# Reshaping an antibody Fv against a Patescibacteria protein

The target was a pyridoxamine 5'-phosphate oxidase N-terminal domain-containing protein from the Patescibacteria group.

Target sequence: MGKRTNVLIGQDIFKFLNKNGIMTLATQSSKGPWVCTVYYGIDKDMNLYIVTDPNSIHGKDMTKNNKIAFNIFDSHQKIFGPKKGIQGSGTIEKVKGIINLTKALALWHKQNPGVEKEITIKEVIKFADTNIWRITPKYLKFFNKELYAPEEYGIWEA

Starting Fv, with VH and VL each numbered sequentially: VH: QVQLVQSGAEVKKPGASVKVSCKGSGYNFREYVMHWVRQAPGQRLEWIGEIITFKKDSRYNQKFKGRVTLTVDISASTAYMELSSLRSEDTAVYYCARIKLFTPYFDIWGQGTLVTVSS VL: DVVMTQSPLSLPVTPGEPASISCRSSQSLLFEDVMNFLNWYLQKPGQSPQLLIYGASNRASGVPDRFSGSGSGTDFTLKISRVEAEDVGVYYCMQSNHDPFTFGQGTKVEIK

Here is the predicted structure of the unmutated complex.
């Protein structure tokens, strides 16, 4: 098996991210680390978009320190079966501008269908609850024994 | 009736500042985004920036970086655009325009404010 | 900046005849195969601009069905199936897919 390039590993990662919609997000503060579960959307450049409350523990953490980590996996994986998952790190920032908010929400709904009537741009931008965030990945580790032998993972770097 | 009413025409000297007001009525001011656009004589329409009224978050065309400030007074349902260090090239009609919720376009425009910069 | 190029810049028309205005963008306005961030405005003499078409092809409320928009990506067209005297003014395309938002030069439509 030939060694995959950064570009080819990135394509593998994009396909996996596009098939999933939930991540465990890790944030940090002076009080230590925190984790939460968030739904995400993705664009063609592998930026990830989440809709979450800036007044939550993780929202306050991300406002003060934009460095984050995240994990995406299929929770139905069996102990002795194939394993697939992404471990990643990068930066996060609030999406600014009404057009950019509209785009980000559209990508989020594309990946998380079925709540378009309940989670609208009006609800997202209304008062204190208007907070869509963009994650820019810097380092991604994709565990996939079927694609990456004998190491069992590929590494993508920005 | 939904309206955006702007302050009157202004004549300024180079180096001065101008502050144009835009009062919204007939709608919930907090639920919209205010944009500013200008048109110099014989020139294209040119986007200046936006402010999300309830968050007071602003975003500017880099062409105006450092010279434009967008603000709002929510209790008065009024948006303001201040442009400093004026040049003769800043002579234009200045418009406020709002973005309709759930759509990426300007649905209501103010009547325009002529700003003339001359020595 | 994304350059928006309209053609023609001047369009003399006879009432009752069709008219067509082209708008070309230096970068794609199609966002993620979902929608085009291209809008059309009409500025009638002595007035502020008013919205005609949004998202390349959607008529704004109150706009007569003789106005239609088409195109995707970088090439867009506004058509007036039968020009009326009240349609005179300057037509602008505008893109909102890229910062900063930019407008075309304008197309002046006037009666021959």
């Amino acid at each position: 098996m030939g060694k995959r390039t950064n570009v080819l590993i990135g394509q593998d990662i994009f396909k996996f991210l596009n098939k999933n919609g939930i991540m465990t997000l890790a944030t940090q503060s002076s009080k230590g680390p925190w984790v939460c579960t968030v739904y995400y959307g993705i664009d063609k450049d592998m930026n990830l978009y989440i809709v979450t409350d800036p007044n939550s523990i993780h929202g306050k953490d991300m406002t003060k320190n934009n460095k984050i980590a995240f994990n995406i996996f299929d929770s139905h994986q069996k102990i002795f079966g194939p394993k697939k998952g992404i471990q990643g790190s990068g930066t996060i920032e609030k999406v600014k501008g009404i057009i950019n908010l509209t785009k980000a929400l559209a990508l989020w709904h594309k990946q998380n269908p079925g709540v378009e009537k309940e989670i609208t741009i009006k609800e997202v931008i209304k008062f204190a609850d208007t907070n869509i965030w963009r994650i820019t990945p810097k380092y991604l580790k994709f565990f996939n024994k079927e694609l990456y032998a004998p190491e069992e993972y590929g590494i993508w770097e920005a | 009736q939904v309206q955006l009413v702007q302050s009157g025409a202004e004549v300024k000297k180079p180096g001065a500042s101008v502050k144009v007001s835009c009062k919204g009525s007939g709608y919930n001011f907090r639920e919209y985004v205010m944009h500013w656009v200008r048109q110099a004589p014989g020139q294209r329409l040119e986007w200046i920036g936006e402010i999300i009224t309830f968050k007071k978050d602003s975003r500017y065309n880099q062409k105006f970086k450092g010279r434009v400030t967008l603000t709002v007074d929510i209790s008065a349902s009024t948006a303001y655009m201040e442009l400093s260090s004026l040049r003769s090239e800043d002579t234009a009609v200045y418009y406020c325009a709002r973005i309709k919720l759930f759509t990426p376009y300007f649905d209501i425009w103010g009547q325009g404010t002529l700003v003339t910069v001359s020595s | 900046d994304v350059v928006m190029t309209q053609s023609p810049l001047s369009l003399p028309v006879t009432p009752g005849e069709p008219a067509s205005i082209s708008c070309r963008s230096s970068q794609s306005l199609l966002f993620e195969d979902v929608m085009n961030f291209l809008n059309w405005y009409l500025q009638k003499p002595g007035q502020s601009p008013q919205l005609l078409i949004y998202g390349a092809s959607n008529r704004a409320s109150g706009v007569p069905d003789r106005f239609s928009g088409s195109g995707s990506g970088t090439d867009f067209t506004l058509k007036i199936s039968r020009v009326e005297a009240e349609d005179v003014g300057v037509y602008y395309c505008m893109q909102s897919n890229h910062d900063p938002f930019t407008f075309g030069q304008g197309t002046k439509v006037e009666i021959k």

All structures and binding effects described here were predicted rather than measured.

## Round 1

The first variant had arginine in place of VH Glu31 in CDR-H1 and threonine in place of VL Asn97 in CDR-L3. The starting Fv could not be placed reliably on the target, so neither original residue had assignable contacts. The variant was expected to be a weaker binder, and the start remained the current lead. The new pose was also uncertain and offered no explanation.

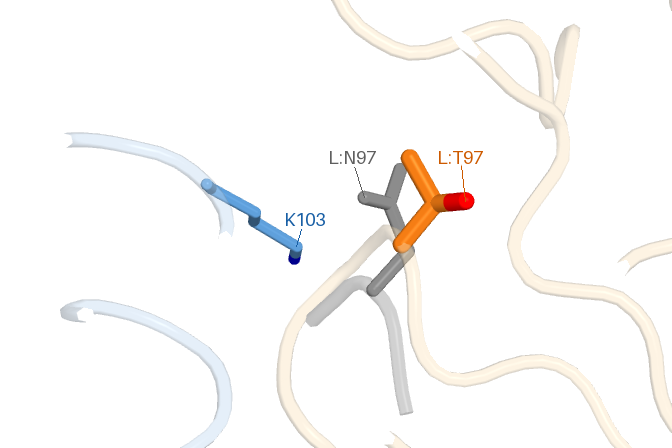
Threonine in place of VL Asn97, with the old side chain gray, the new one orange and target Lys103 blue. Here and below, any dashes link polar atoms that lie close in one sampled model; some don't hold up in repeat predictions, and the text doesn't count them.

## Round 2

Valine went in place of VH Ile52 in CDR-H2 and tyrosine in place of VL Phe101 in CDR-L3, both at positions with unknown partners. This pair was expected to give a weaker binder and was dropped. One side chain lost a carbon and the other gained a hydroxyl, but their effects could not be separated.

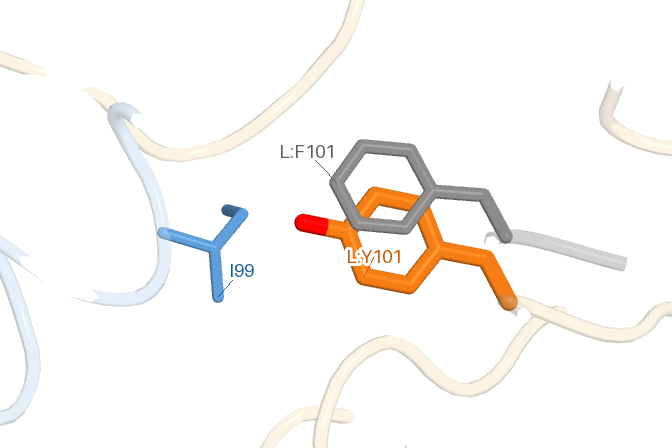
Tyrosine in place of VL Phe101, shown with target Ile99.

## Round 3

CDR-H2 received isoleucine in place of VH Phe54 and arginine in place of VH Lys56, while phenylalanine went in place of both VL Leu30 in CDR-L1 and VL Asn97. None of the old residues had dependable contacts. The result was expected to be a weaker binder than the current lead and was set aside. No convincing pose emerged to show why.

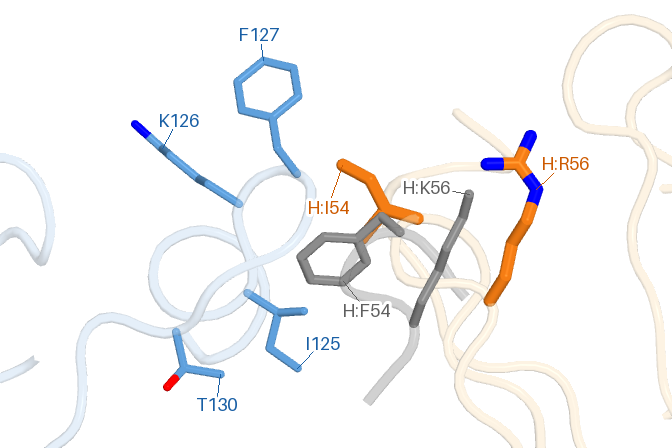
Isoleucine in place of VH Phe54 and arginine in place of VH Lys56, with target Ile125, Lys126, Phe127 and Thr130.

## Round 4

The next replacements spanned all three VH loops, whose contacts were still undefined: phenylalanine in place of Arg30, serine in place of Glu50, glutamine in place of Phe54 and phenylalanine in place of Leu101. A weaker binder was expected, so none was kept. Two charges had gone and the aromatic groups had been redistributed, yet the placement stayed doubtful.

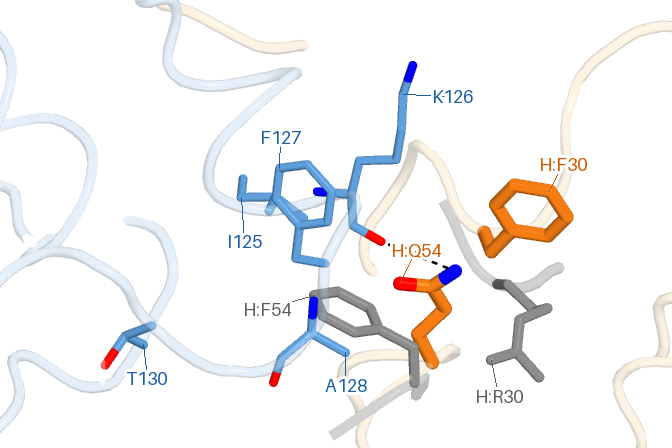
Glutamine in place of VH Phe54 and phenylalanine in place of VH Arg30, with target Ile125 through Ala128 and Thr130.

## Round 5

Glutamate in place of VH Ile99 in CDR-H3 came with tyrosine in place of VL Asn97, again without trustworthy starting contacts. The variant was expected to be a weaker binder, leaving the current lead unchanged. A charge at the base of CDR-H3 may have been costly, but the model was too uncertain to support that idea.

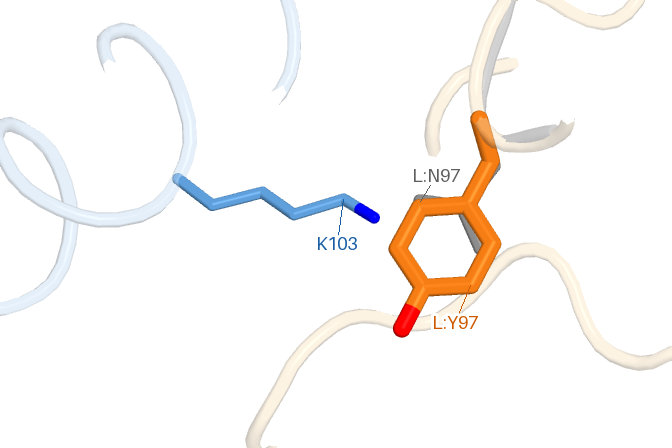
Tyrosine in place of VL Asn97, with target Lys103 and the old binder superimposed on the new pose.

## Round 6

Leucine was tried alone in place of VH Lys55, a CDR-H2 residue with no established partner. This design was expected to be about as strong a binder as the current lead and was not adopted. Exchanging the charge for an aliphatic side chain did not settle the pose.

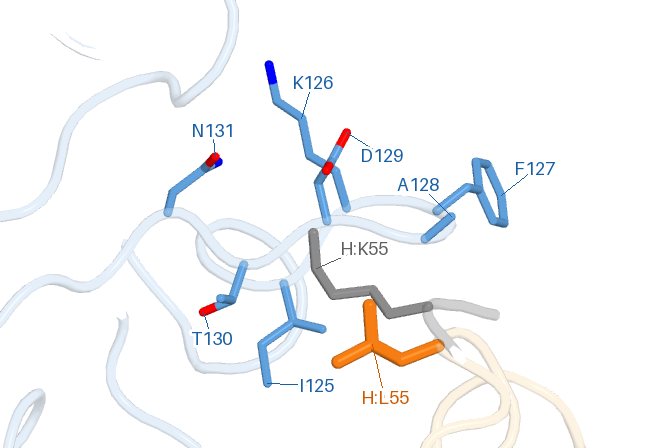
Leucine in place of VH Lys55, with the target stretch from Ile125 to Asn131.

## Round 7

CDR-L3 took asparagine in place of VL Asp99, whose contacts were likewise unknown. The resulting Fv was expected to be a weaker binder and was discarded. Because asparagine keeps nearly the same shape, the charge may have mattered, although neither model reliably showed how.

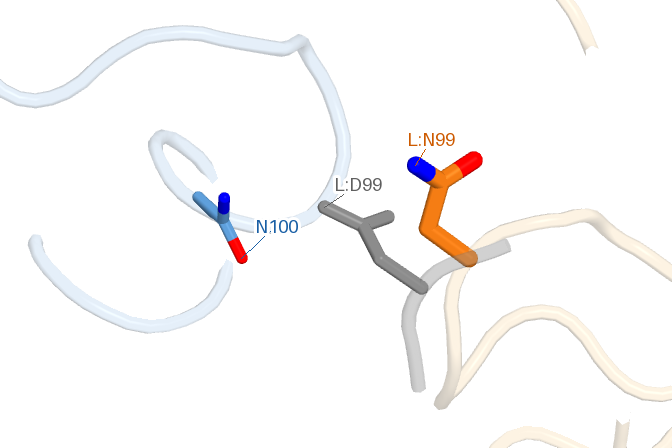
Asparagine in place of VL Asp99, shown with target Asn100.

## Round 8

Isoleucine went in place of VH Arg30 in CDR-H1 and glutamate in place of VH Asp57 in CDR-H2. Neither old residue had a defined contact. The pair was expected to make a stronger binder, which became the current lead.

The Fv now had an interpretable pose, with VH Ile30 resting against target Ile125 and VH Glu57 making no consistent contact. A branched hydrocarbon plausibly suited that nonpolar helix residue better than arginine had, though the two replacements were not tested separately.

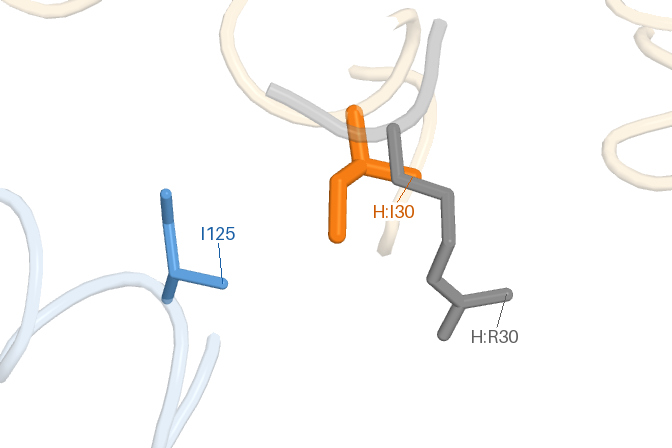
Isoleucine in place of VH Arg30, with target Ile125 and the old binder superimposed on the new pose.

## Round 9

In CDR-L1, leucine went in place of VL Val34, which had only grazed target Ala106, Leu107 and Lys110. This variant was expected to be a stronger binder and took over as the current lead.

VL Leu34 sat against target Ala106 and Lys110, and elsewhere VH Glu31 gained contact with target Ile121. The improvement could be assigned to this single replacement, whose extra carbon probably closed a gap to the helix.

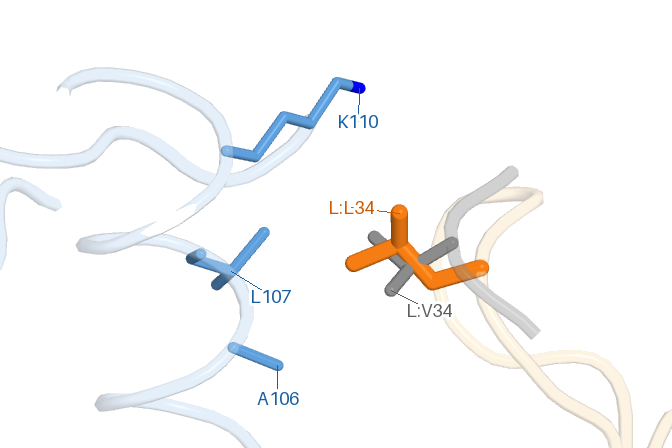
Leucine in place of VL Val34, with target Ala106, Leu107 and Lys110.

## Round 10

Four replacements came together: isoleucine in place of VH Phe54, phenylalanine in place of VH Lys55, threonine in place of VH Pro104 in CDR-H3 and alanine in place of VL Ser96 in CDR-L3. VH Phe54 had rested on target Ala128, while VH Lys55 skimmed target Ala128 and Asn131. Target Ile99 had met VL Ser96 closely and VH Pro104 only lightly. The combination was expected to be a much stronger binder, and all four entered the current lead.

VH Ile54 kept the contact with target Ala128, and VH Phe55 spread across target Val124, Ala128, Asp129 and Thr130. VH Thr104 met target Thr102, whereas VL Ala96 drew back from target Ile99. Elsewhere, VH Lys100 formed a salt bridge with target Glu118, VH Ile52 reached target Gly97 and VH Phe102 reached target Ile121, although VL Phe37 lost target Ile99.

The broad ring at VH 55 was a plausible contributor, but no replacement could take sole credit. In the starting background, leucine there had made little difference, and VH Ile54 had belonged to a variant predicted to be weaker.

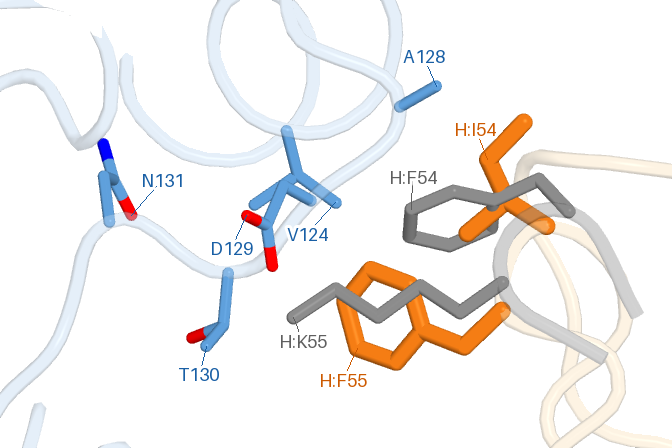
Phenylalanine in place of VH Lys55 and isoleucine in place of VH Phe54, with target Val124 and Ala128 through Asn131.

## Round 11

This variant had valine in place of VH Ile30, glutamine in place of VH Glu57, threonine in place of VH Phe102 and aspartate in place of VL Leu34. VH Phe102, in CDR-H3, had nestled among target Leu101, Leu105, Thr120, Ile121, Val124 and Ile132. VH Ile30 had leaned on target Ile125, VH Glu57 had brushed target Lys96, and VL Leu34 had covered target Ala106, Leu107 and Lys110. A much weaker binder was expected, and the current lead stood.

VH Thr102 made a backbone hydrogen bond to target Thr102 but retained packing only with target Leu105. VH Val30 scarcely reached target Ile125, and VL Asp34 had no stable partner. VH Gln57 did settle against target Lys96, and the like-charge approach between VL Glu32 and target Asp43 disappeared. Losing nonpolar contact at three sites probably outweighed these gains.

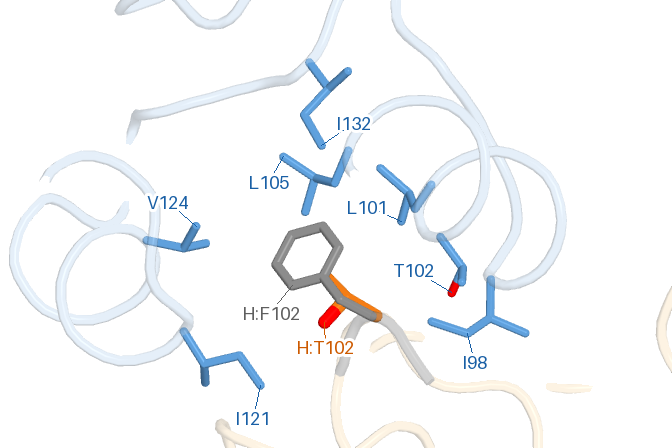
Threonine in place of VH Phe102, with target Ile98, Leu101, Thr102, Leu105, Ile121, Val124 and Ile132.

## Round 12

Tyrosine went in place of VH Phe102, the occupant of that hydrophobic pocket, and valine in place of VL Phe101, which had lain against target Ile99. The variant was expected to be a much weaker binder and was not retained.

VH Tyr102 packed against only target Ile121, and VL Val101 hardly met target Ile99. The VH Ile30 contact and the VH Lys100 salt bridge were also lost. The pocket may have resisted burying a hydroxyl, though the smaller VL side chain could also have contributed.

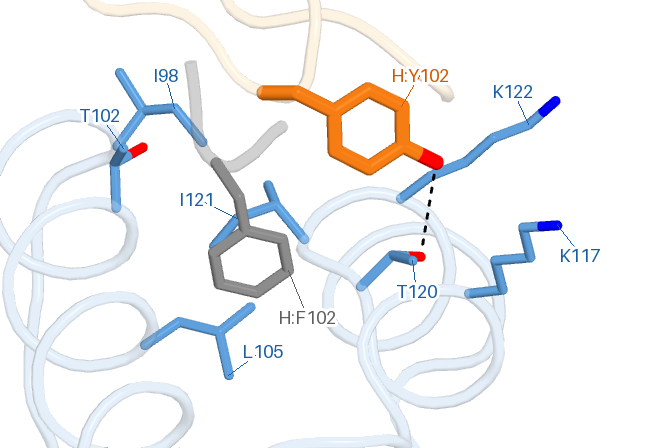
Tyrosine in place of VH Phe102, with target Ile98, Thr102, Leu105, Lys117, Thr120, Ile121 and Lys122.

## Round 13

Tryptophan in place of the pocket residue VH Phe102 was paired with isoleucine in place of VL Ala96, which had just grazed target Ile99. This Fv was expected to be a weaker binder, so the current lead was kept.

VH Trp102 held target Leu101, Leu105, Val124 and Ile132, but not Thr120 or Ile121. VL Ile96, VL Phe37 and VH Thr104 all closed onto target Ile99, while VH Ile30, Glu50 and Phe55 lost their packing against target Ile125, Ile98 and Val124, respectively. The added bulk seemed to shift the Fv toward one side of the site at the other's expense.

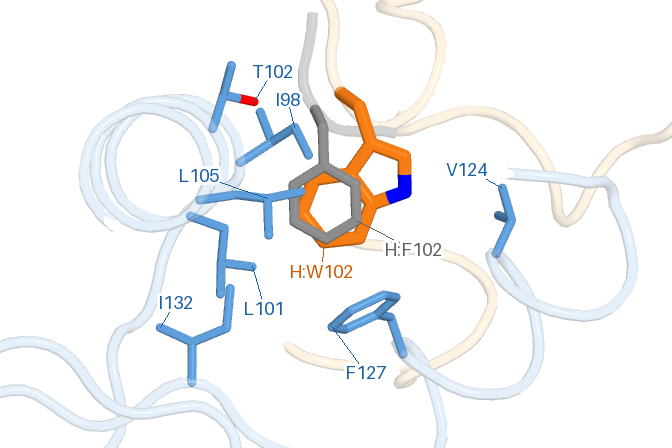
Tryptophan in place of VH Phe102, with target Ile98, Leu101, Thr102, Leu105, Val124, Phe127 and Ile132.

## Round 14

Arginine went in place of VH Glu50 in CDR-H2 and methionine in place of VH Phe102 in the pocket. The glutamate had rested against target Ile98 and hydrogen-bonded to its backbone. The pair was expected to yield a much weaker binder and was dropped.

VH Arg50 lost the hydrogen bond and merely brushed target Ile98, while VH Met102 kept only target Thr120 and Ile121. VH Ile30, Ile52 and Ile54 lost their packing too. Arginine's side chain cannot accept a hydrogen bond as glutamate's does, and flexible methionine probably filled the pocket less well than a ring. Either could have driven the decline.

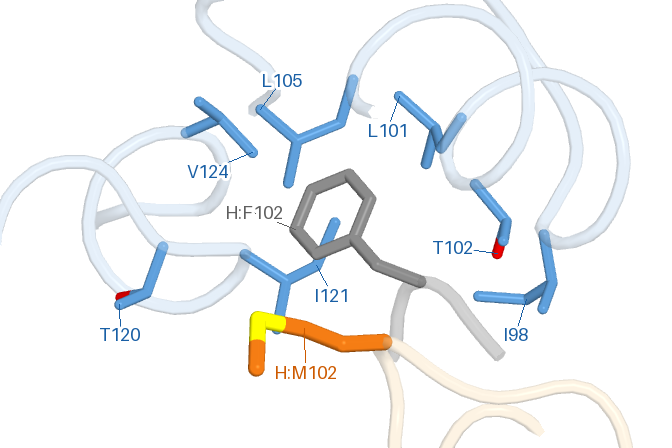
Methionine in place of VH Phe102, with target Ile98, Leu101, Thr102, Leu105, Thr120, Ile121 and Val124.

## The final design and what the predictions favored

The best design came from round 10, carrying VH Ile30, Ile54, Phe55, Glu57 and Thr104 with VL Leu34 and Ala96. It had a confidently modelled interface and was expected to be a much stronger binder than the start.

Final sequence: VH: QVQLVQSGAEVKKPGASVKVSCKGSGYNFIEYVMHWVRQAPGQRLEWIGEIITIFKESRYNQKFKGRVTLTVDISASTAYMELSSLRSEDTAVYYCARIKLFTTYFDIWGQGTLVTVSS VL: DVVMTQSPLSLPVTPGEPASISCRSSQSLLFEDLMNFLNWYLQKPGQSPQLLIYGASNRASGVPDRFSGSGSGTDFTLKISRVEAEDVGVYYCMQANHDPFTFGQGTKVEIK

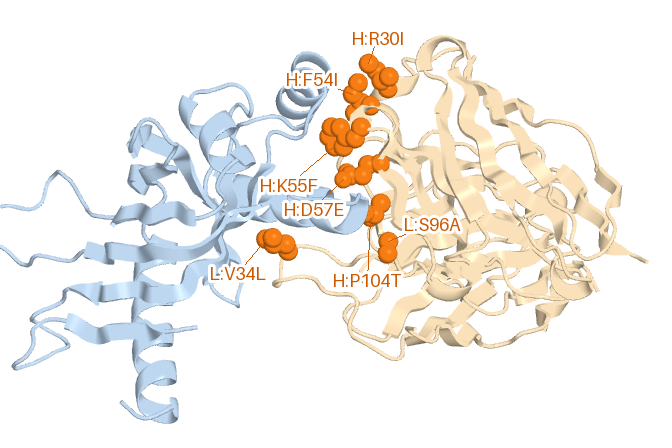
The final complex, with the target pale blue, the binder pale orange and side chains differing from the start as orange spheres.

The predictions favored close nonpolar packing on a largely helical site. Phenylalanine at VH 102 filled the pocket, phenylalanine at VH 55 covered the neighboring loop, and isoleucine at VH 30 met target Ile125. In VL, Leu34 reached the helix better than valine, while Phe31, Phe37 and Phe101 lined the target between Ile99 and Leu107.

The favored model also paired polar groups: VH Glu50 with the backbone of target Ile98, VH Lys100 with target Glu118, VH Thr103 with target Thr102 and VL Asn97 with target Lys103.

The predictions disfavored designs that shortened VH Ile30 or VL Phe101, put an acid at VL 34, or replaced VH Glu50, VL Asn97 or VL Asp99. Every variant with a smaller, more polar, larger or more flexible residue at VH 102 also fell behind. Of these warnings, only the one about VL Asp99 rested on a lone replacement, but the repeated loss of pocket contacts argued for keeping phenylalanine at VH 102.